The target is an anti-sigma factor antagonist from Balneolales, possibly a single domain of it.

Target sequence: MKLDLQQNEDYALLTPHASKLDSTVAPDLKSNIILLGNTFDTGGLIINLENVEFADSSGLSALLLAFRMYRDSGRTLVLCCLQERVQKLLDISQLTNSFIIKERLDEAIEVFTAYESDDDEDADDDDDF

Starting minibinder sequence: SMEEMIQVQEIAIAILAGMDKKAKEIAEAGVTEREEFKRKLGKETKKISKELLKEEKSERKKKLVLEIVKKYYETLIEEQFNQ

Structure prediction before any mutation:
């Protein structure tokens, strides 16, 4: 299994090494997501997809699991570094609007380190909703 | 609604899983021509979709699910024959 996990007090960072998120790697990704979601809720999750060129239904299922777990617990999930084919698959699966997506890893990290601009600033005009 | 879309996505992903499995089986059975592959996968996709949507009463949800399924079907054909 080829997946890096790094964690600090603000977020966990999962980086799959496989070029395809298919049935050979998605179970390991799911296992890490479940472990992180259930053990501590001290921060959010970044999934860095920089190495991933394609995802099948197994990969999409793992990403939806992550979305549901983090949304249900009120924690933030960010995806980053999506390649074109993965972005297209999220679009056709209508999953794109479920995720916070950033182009680069440093942008994803900023979601957790910009402490007064996490969410209140984006929704601060009150009536945007 | 967000909850409605999550339900749509869950049903769709279950159908997509069946489609991935059938596409592999069709390829392993030696089907190498694009039009035959499309026809066989199309038949299996209709069967899978009918089964997994049989209890769904909302025509709106069914339409959303089938839209995802159709686009994924096209992606599977593209992947099989365009690398």
């Amino acid at each position: 299994m080829k997946l890096d996990l790094q964690q600090n007090e603000d977020y966990a960072l999962l980086t799959p090494h496989a070029s395809k998120l298919d049935s050979t790697v998605a179970p390991d990704l799911k296992s890490n997501i479940i472990l992180l979601g259930n053990t501590f809720d001290t921060g959010g999750l970044i999934i860095n997809l920089e190495n991933v060129e394609f995802a099948d239904s197994s990969g999409l299922s793992a990403l939806l699991l992550a979305f549901r777990m983090y949304r249900d617990s009120g924690r933030t999930l960010v995806l980053c570094c999506l390649q074109e084919r993965v972005q297209k698959l999220l679009d056709i699966s209508q999953l794109t609007n479920s995720f916070i997506i950033k182009e680069r890893l440093d942008e994803a990290i900023e979601v957790f380190t910009a402490y007064e601009s996490d969410d209140d600033e984006d929704a601060d005009d009150d009536d945007d909703f | 609604s967000m909850e409605e879309m999550i339900q749509v996505q869950e049903i769709a992903i279950a159908i997509l899983a069946g489609m991935d499995k059938k596409a592999k089986e069709i390829a392993e059975a030696g089907v190498t021509e694009r039009e035959e592959f499309k026809r066989k996968l199309g038949k299996e996709t209709k069967k899978i979709s009918k089964e997994l949507l049989k209890e769904e009463k909302s025509e709106r949800k069914k339409k959303l699910v089938l839209e995802i399924v159709k686009k994924y079907y096209e992606t599977l054909i593209e992947e099989q024959f365009n690398q």

All structures and effects described here come from computation, and none has been measured in an experiment.

## Trial 1: I68L

I68L, in binder helix 3, is computed to be strongly unfavorable. Ile68 rests against the target's Ser93 and Gln94, whereas leucine meets Ile92 instead. In helix 1, binder Gln9 reaches target Leu64 but loses its hydrogen bond to the Gln94 backbone, and binder Ile6 leaves target Phe67. Moving the side chain's branch point may disturb how both helices sit.

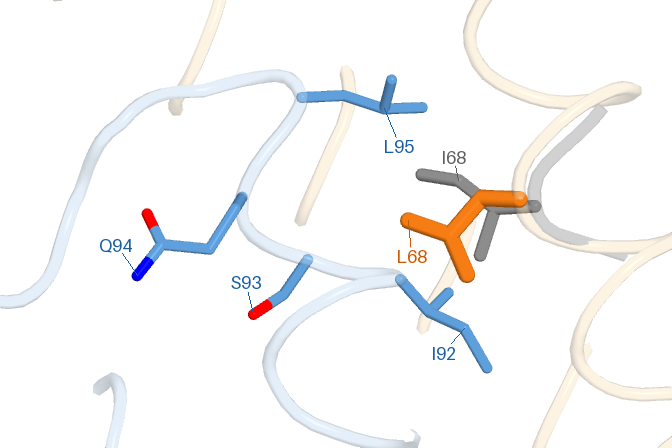
I68L near target Ile92, Ser93, Gln94 and Leu95, with the old side chain gray, the new one orange and target residues blue. Only one of the repeated predictions is pictured each time, with dashes for its possible hydrogen bonds; a bond that most other predictions lack is treated as absent in the text.

## Trial 2: I13P/E79F

I13P/E79F is computed to be strongly unfavorable, and the variant cannot be placed reliably on the target. In the incumbent, Ile13 of helix 1 covers target Leu60, Ser61 and Leu64, while Glu79 of helix 3 touches target Phe54 and pairs with Arg85. Proline could distort helix 1 and phenylalanine cannot form the salt bridge, so either may be responsible.

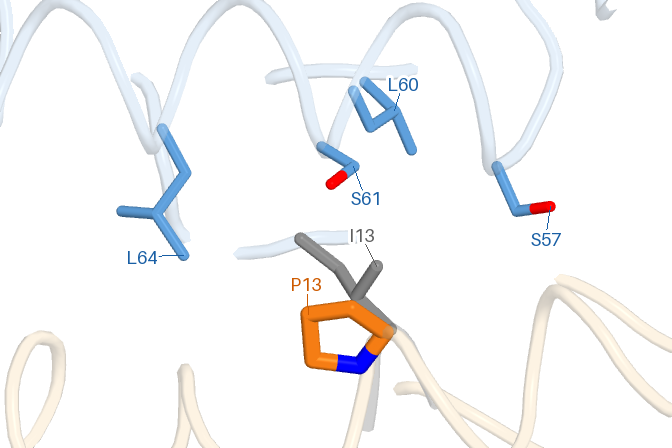
I13P, laid onto the incumbent's pose, with target Ser57, Leu60, Ser61 and Leu64.

## Trial 3: D20T/E78V

The pair D20T/E78V is computed to be highly unfavorable, leaving the binding mode uncertain. Asp20, in helix 1, hydrogen-bonds to both the side chain and backbone of target Ser57, despite the like charge of nearby Asp56. Binder Glu78 only grazes target Lys88. Losing the aspartate's bonds is a plausible cause, though the changes are not tested separately.

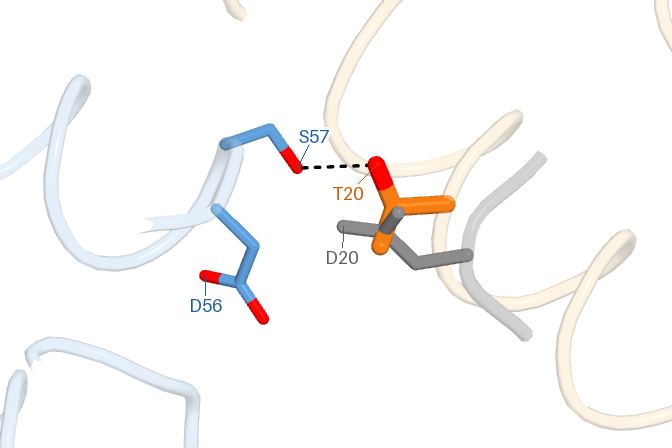
D20T beside target Asp56 and Ser57.

## Trial 4: I13S

On its own, I13S is computed to be strongly unfavorable, again without a dependable pose. Serine is small and polar, and probably cannot replace the hydrophobic cover that Ile13 gives the target's helical patch of Leu60, Ser61 and Leu64.

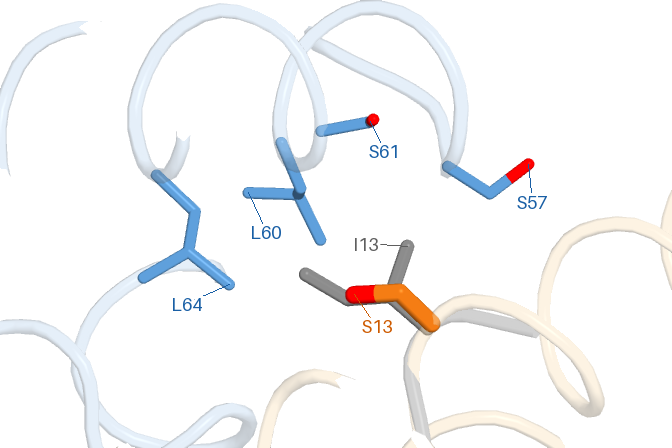
I13S, laid onto the incumbent's pose, with target Ser57, Leu60, Ser61 and Leu64.

## Trial 5: E10D/K71W

E10D/K71W is computed to be unfavorable. Asp10 keeps the salt bridge from helix 1 to target Arg68. Lys71, in helix 3, leans on target Ile92, and tryptophan extends this to Lys88 and Leu89. Binder Thr75 reaches target Phe54, but binder Met2 and Ile6 leave target Phe67, and binder Ile68 leaves Gln94. The bulky ring or the shorter acid may shift the binder, trading contact in one place for another.

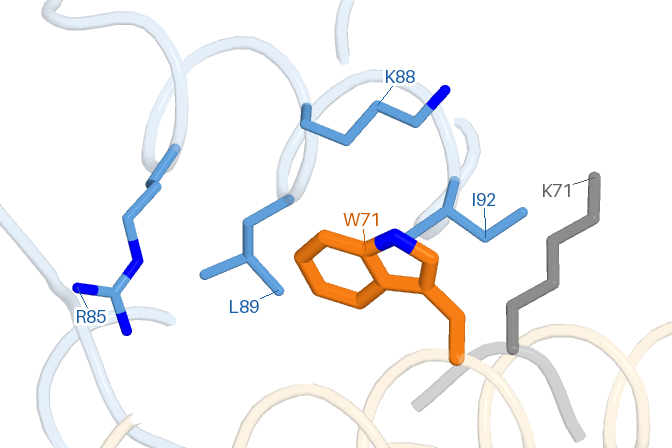
K71W with target Arg85, Lys88, Leu89 and Ile92.

## Trial 6: E67D/E78D

E67D/E78D is computed to be favorable and becomes the incumbent. Both changes shorten an acidic side chain in helix 3. Glu67 only brushes target Gln94, as Glu78 does target Lys88, and neither aspartate makes a lasting contact. The contacts do not explain the gain.

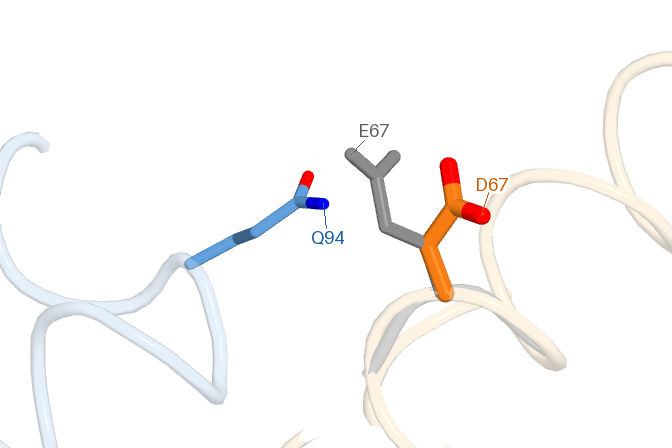
E67D near target Gln94.

## Trial 7: E10A/Y72W

Together, E10A/Y72W are computed to be strongly unfavorable. Alanine removes the salt bridge to target Arg68. Tyr72, in helix 3, touches target Leu89 and hydrogen-bonds to the Ser57 backbone. Tryptophan loses that bond while spreading over target Asp56, Leu60, Leu89 and Ile92. The wider contact, and a new bond from binder Gln9 to target Ser98, apparently do not make up for the lost polar interactions.

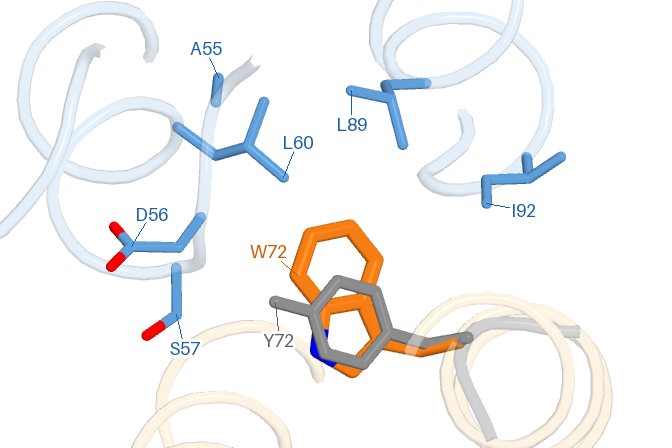
Y72W among target Ala55, Asp56, Ser57, Leu60, Leu89 and Ile92.

## Trial 8: E10L/I13L

E10L/I13L, both in helix 1, is computed to be highly unfavorable. Leu10 exchanges the salt bridge to target Arg68 for contact with target Leu64, and Leu13 keeps target Leu60 and Leu64 but misses Ser61. Binder Gln9 bonds to target Ser98, while binder Met5 and Ile6 lose target Gln94 and Arg68, respectively. As in trial 7, removing the acid accompanies a large setback, but a second change clouds the cause.

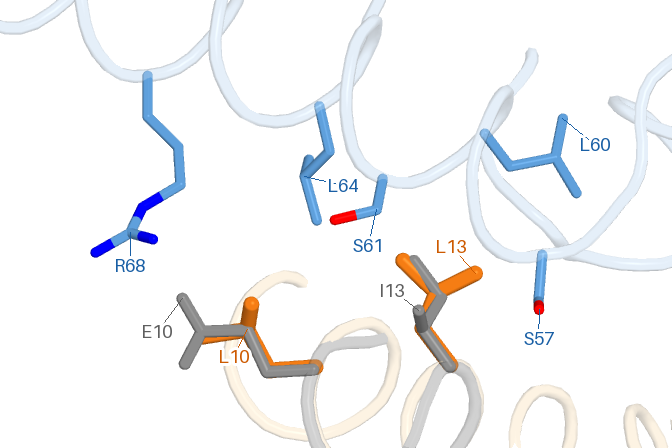
E10L/I13L with target Ser57, Leu60, Ser61, Leu64 and Arg68.

## Trial 9: K71R/T75P

K71R/T75P is computed to be strongly unfavorable. Arginine retains the lysine's contact with target Ile92, and proline presses against that residue where Thr75 only skims it. These contacts do not account for the result. Proline lacks a backbone amide hydrogen and may strain helix 3, although the arginine cannot be excluded.

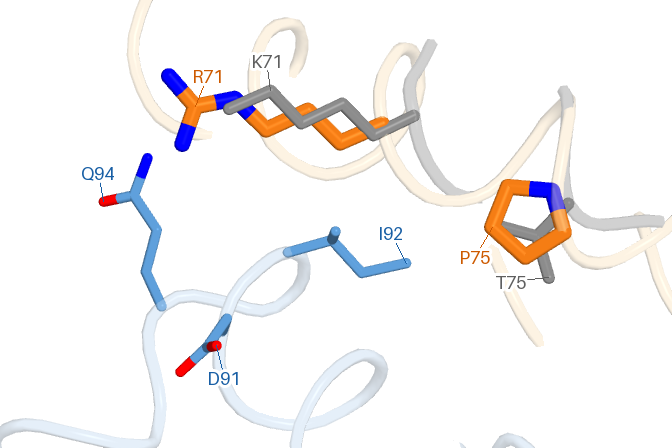
K71R/T75P near target Asp91, Ile92 and Gln94.

## Trial 10: Q9L

The single change Q9L is computed to be favorable and is carried forward. Gln9 hydrogen-bonds to the backbone of target Gln94 and touches Leu95. Leucine gives up the bond and nestles among target Leu64, Ser93 and Leu95. Binder Met2 also gains target Arg71, while binder Ile68 loses Gln94. Filling this leucine-lined site with a nonpolar side chain seems to be worth more than the hydrogen bond.

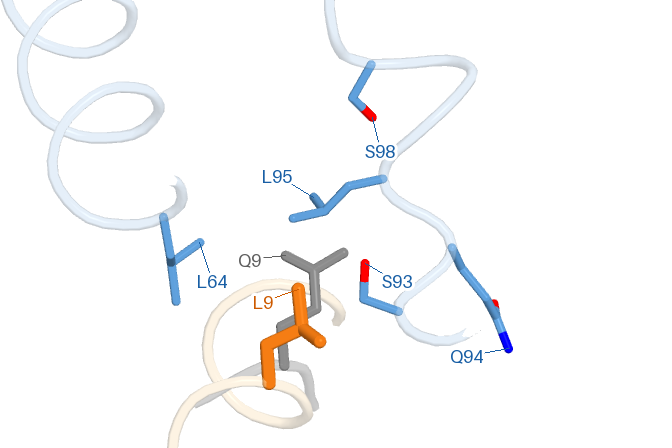
Q9L with target Leu64, Ser93, Gln94, Leu95 and Ser98.

## Trial 11: E79L

E79L is computed to be strongly unfavorable. In this incumbent, Glu79 touches target Phe54 without its earlier salt bridge. Leucine touches both Phe54 and Arg85, while binder Asp20 loses its close fit against target Asp56. These small shifts leave the size of the penalty unexplained.

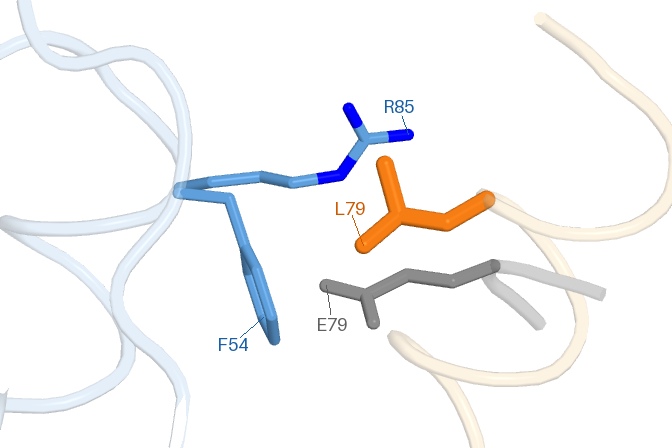
E79L beside target Phe54 and Arg85.

## Trial 12: I6M/Y72N

The combination I6M/Y72N is computed to be highly unfavorable. Met6, in helix 1, adds target Leu64 and Phe67 to the isoleucine's contact with Arg68. Asn72 abandons target Ser57 and Leu89, instead touching Ile92 and hydrogen-bonding to Ser93. Binder Leu9 loses Ser93, and binder Asp20 eases away from Asp56. Asparagine is probably too short to span the tyrosine's site, but its effect is not isolated.

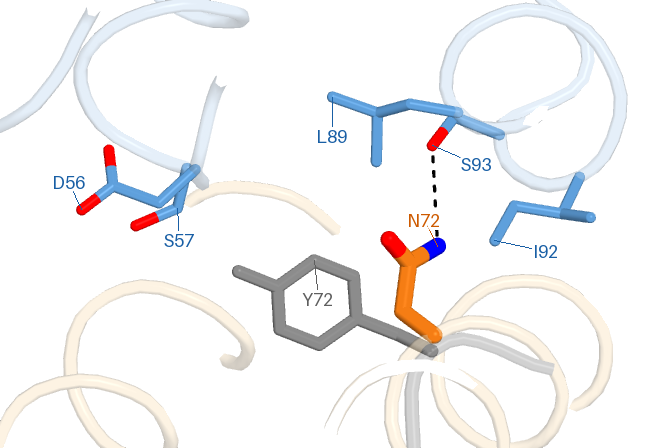
Y72N with target Asp56, Ser57, Leu89, Ile92 and Ser93.

## Trial 13: T75L/E79V

T75L/E79V is computed to be favorable, making it the new incumbent. Thr75 makes only glancing contact with target Lys88 and Ile92, whereas leucine reaches Phe54, Arg85, Leu89 and Ile92. Val79, a helical turn away, keeps Phe54 and adds Arg85. That arginine also gains a salt bridge with binder Asp78 and backbone hydrogen bonds with binder Asp78 and Asn82. The pair appears to cover a hydrophobic patch while letting polar groups gather around Arg85, and neither change can be credited alone.

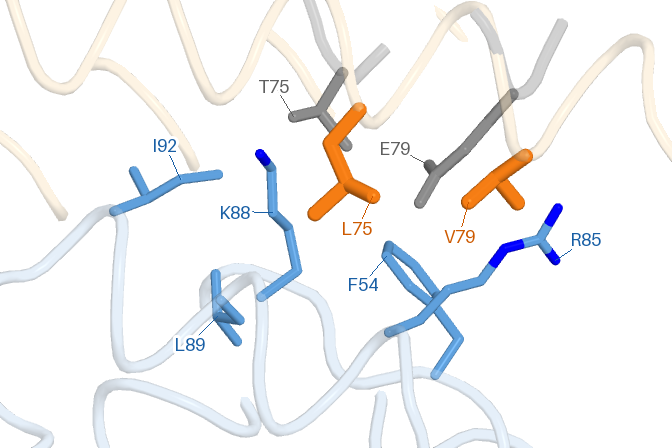
T75L/E79V with target Phe54, Arg85, Lys88, Leu89 and Ile92.

## Trial 14: L9Q/L16F

L9Q/L16F is computed to be strongly unfavorable. Gln9 recovers its bond to the target's Gln94 backbone but gives up Leu64 and Ser93. Phe16, also in helix 1, lies against target Leu60, which Leu16 only grazes. Among other shifts, binder Tyr72 loses its bond to target Ser57 and binder Met2 leaves Phe67. The result agrees with a preference for leucine at position 9, though the phenylalanine may contribute.

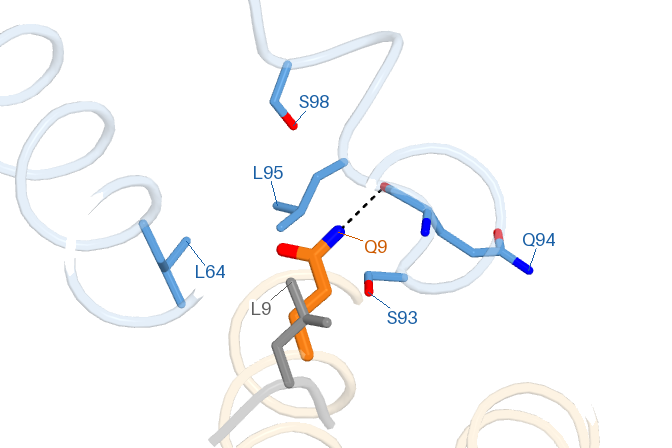
L9Q with target Leu64, Ser93, Gln94, Leu95 and Ser98.

## Trial 15: L16E

L16E is computed to be highly unfavorable. Both side chains make only faint contact with target Ser57 and Leu60, yet farther away binder Asp78 loses its salt bridge and Asn82 its backbone bond to target Arg85. The local contacts say little. A charge beside hydrophobic Leu60 may be costly, or the leucine may support the binder's own fold.

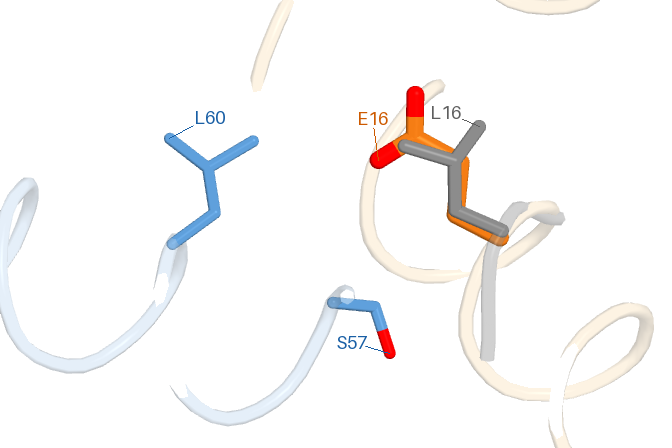
L16E near target Ser57 and Leu60.

## Trial 16: L9F/V79L

The changes L9F/V79L are computed to be strongly unfavorable. Phe9 meets the same target residues as leucine: Leu64, Ser93 and Leu95. Leu79 keeps target Phe54 but loses Arg85, and the polar links from binder Asp78 and Asn82 to that arginine vanish. Together with trial 11, this suggests that leucine suits position 79 poorly, although the larger ring at position 9 may also matter.

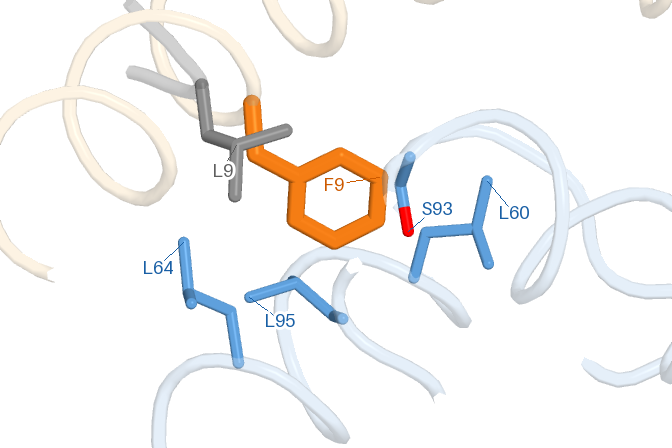
L9F with target Leu60, Leu64, Ser93 and Leu95.

## Trial 17: L16F/L75E

L16F/L75E is computed to be unfavorable. Phe16 again meets target Leu60. Glu75 forms salt bridges with target Arg85 and Lys88 and stays against Ile92, but gives up Phe54 and Leu89. Binder Asp78 loses its backbone bond to Arg85, and binder Ile68 leaves Ile92. Charge pairing may be a poor substitute for hydrophobic cover here, but L16F prevents a clean comparison.

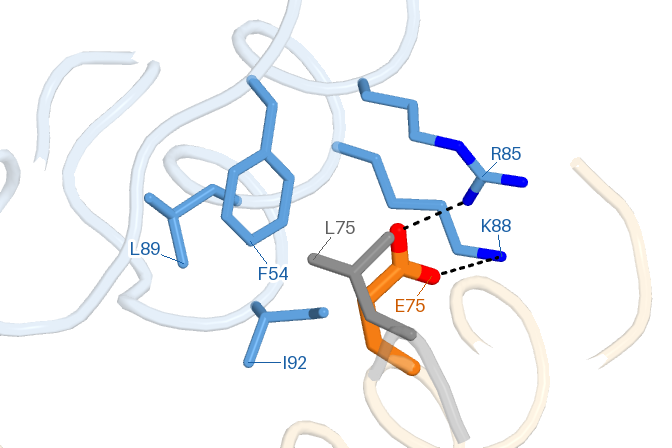
L75E with target Phe54, Arg85, Lys88, Leu89 and Ile92.

## Trial 18: L64Y

L64Y, in binder helix 3, is computed to be about neutral, so the incumbent stays. Tyrosine lies against target Gln94, which the leucine hardly reaches, and binder Ile68 regains target Ser93. Extra contact with this polar loop residue appears to add little.

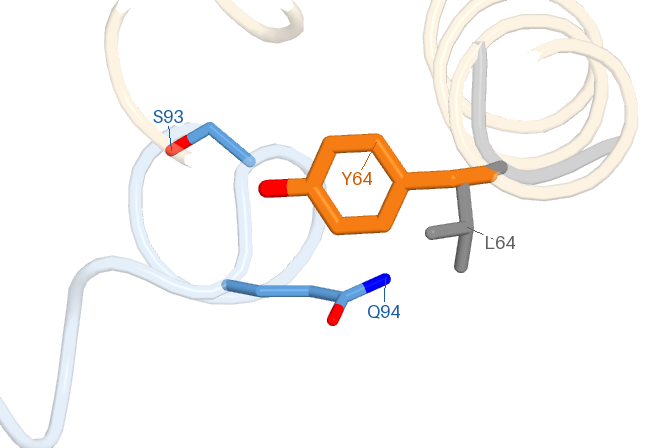
L64Y near target Ser93 and Gln94.

## Trial 19: V79P

V79P is computed to be unfavorable. Proline loses the valine's hold on target Phe54 and Arg85, and binder Leu75 slips off Phe54 and Leu89. Binder Phe81 moves in to touch Phe54 and form a backbone hydrogen bond with Arg85. Proline probably reshapes the end of helix 3, with the new contacts compensating only in part.

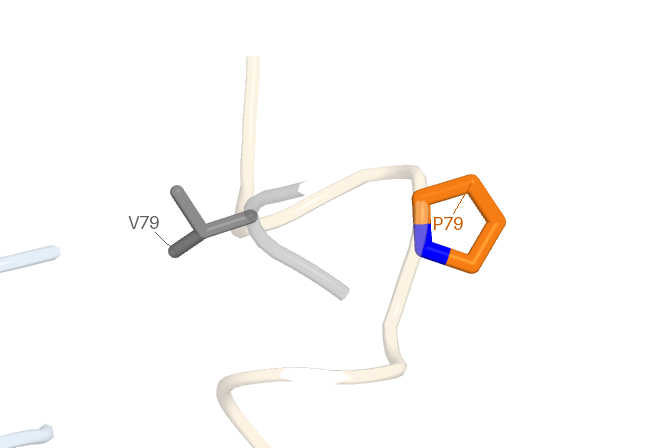
V79P, with the incumbent laid onto the new pose and no target residue close enough to be drawn.

## Final design

The best design is the incumbent from trial 13, carrying Q9L/E67D/T75L/E78D/E79V. Relative to the start it is computed to be strongly favorable, and its interface is predicted with confidence.

Final sequence: SMEEMIQVLEIAIAILAGMDKKAKEIAEAGVTEREEFKRKLGKETKKISKELLKEEKSERKKKLVLDIVKKYYELLIDVQFNQ

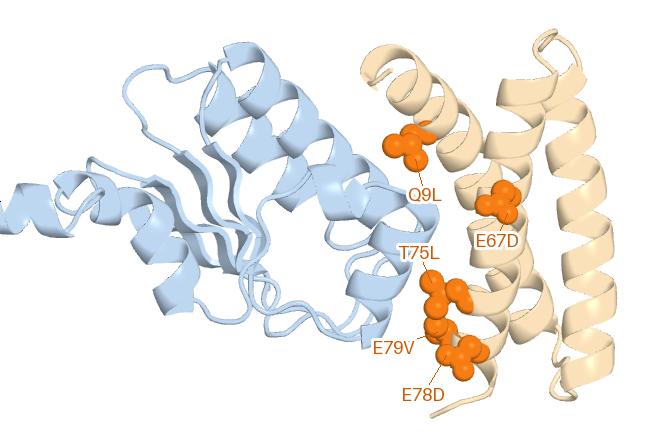
The final complex, with the target pale blue, the binder pale orange and side chains that differ from the start as orange spheres.

## What the target wants

The predictions favor medium-sized hydrophobic side chains on two target patches. From binder helix 1, Leu9 fills the site between target Leu64, Ser93 and Leu95, while Ile13 covers Leu60 and Ser61. From helix 3, Leu75 and Val79 together cover target Phe54, Arg85, Leu89 and Ile92. Binder Ile68 and Lys71 also rest on Ile92, with isoleucine preferred to leucine at position 68.

Around these patches, the favored designs keep specific polar partners: binder Glu10 for target Arg68, Asp20 and Tyr72 for Ser57, and Asp78 and Asn82 for Arg85. Support for these is less direct, since none is changed alone.

The predictions argue against serine at binder position 13, glutamate at 16, and leucine or proline at 79. Every variant with a proline introduced into a helix fares worse, and no added aromatic ring yields an improvement, though most come paired with another change. Extra contact alone is not enough, and the favored changes add it while preserving the polar links to target Ser57 and Arg68.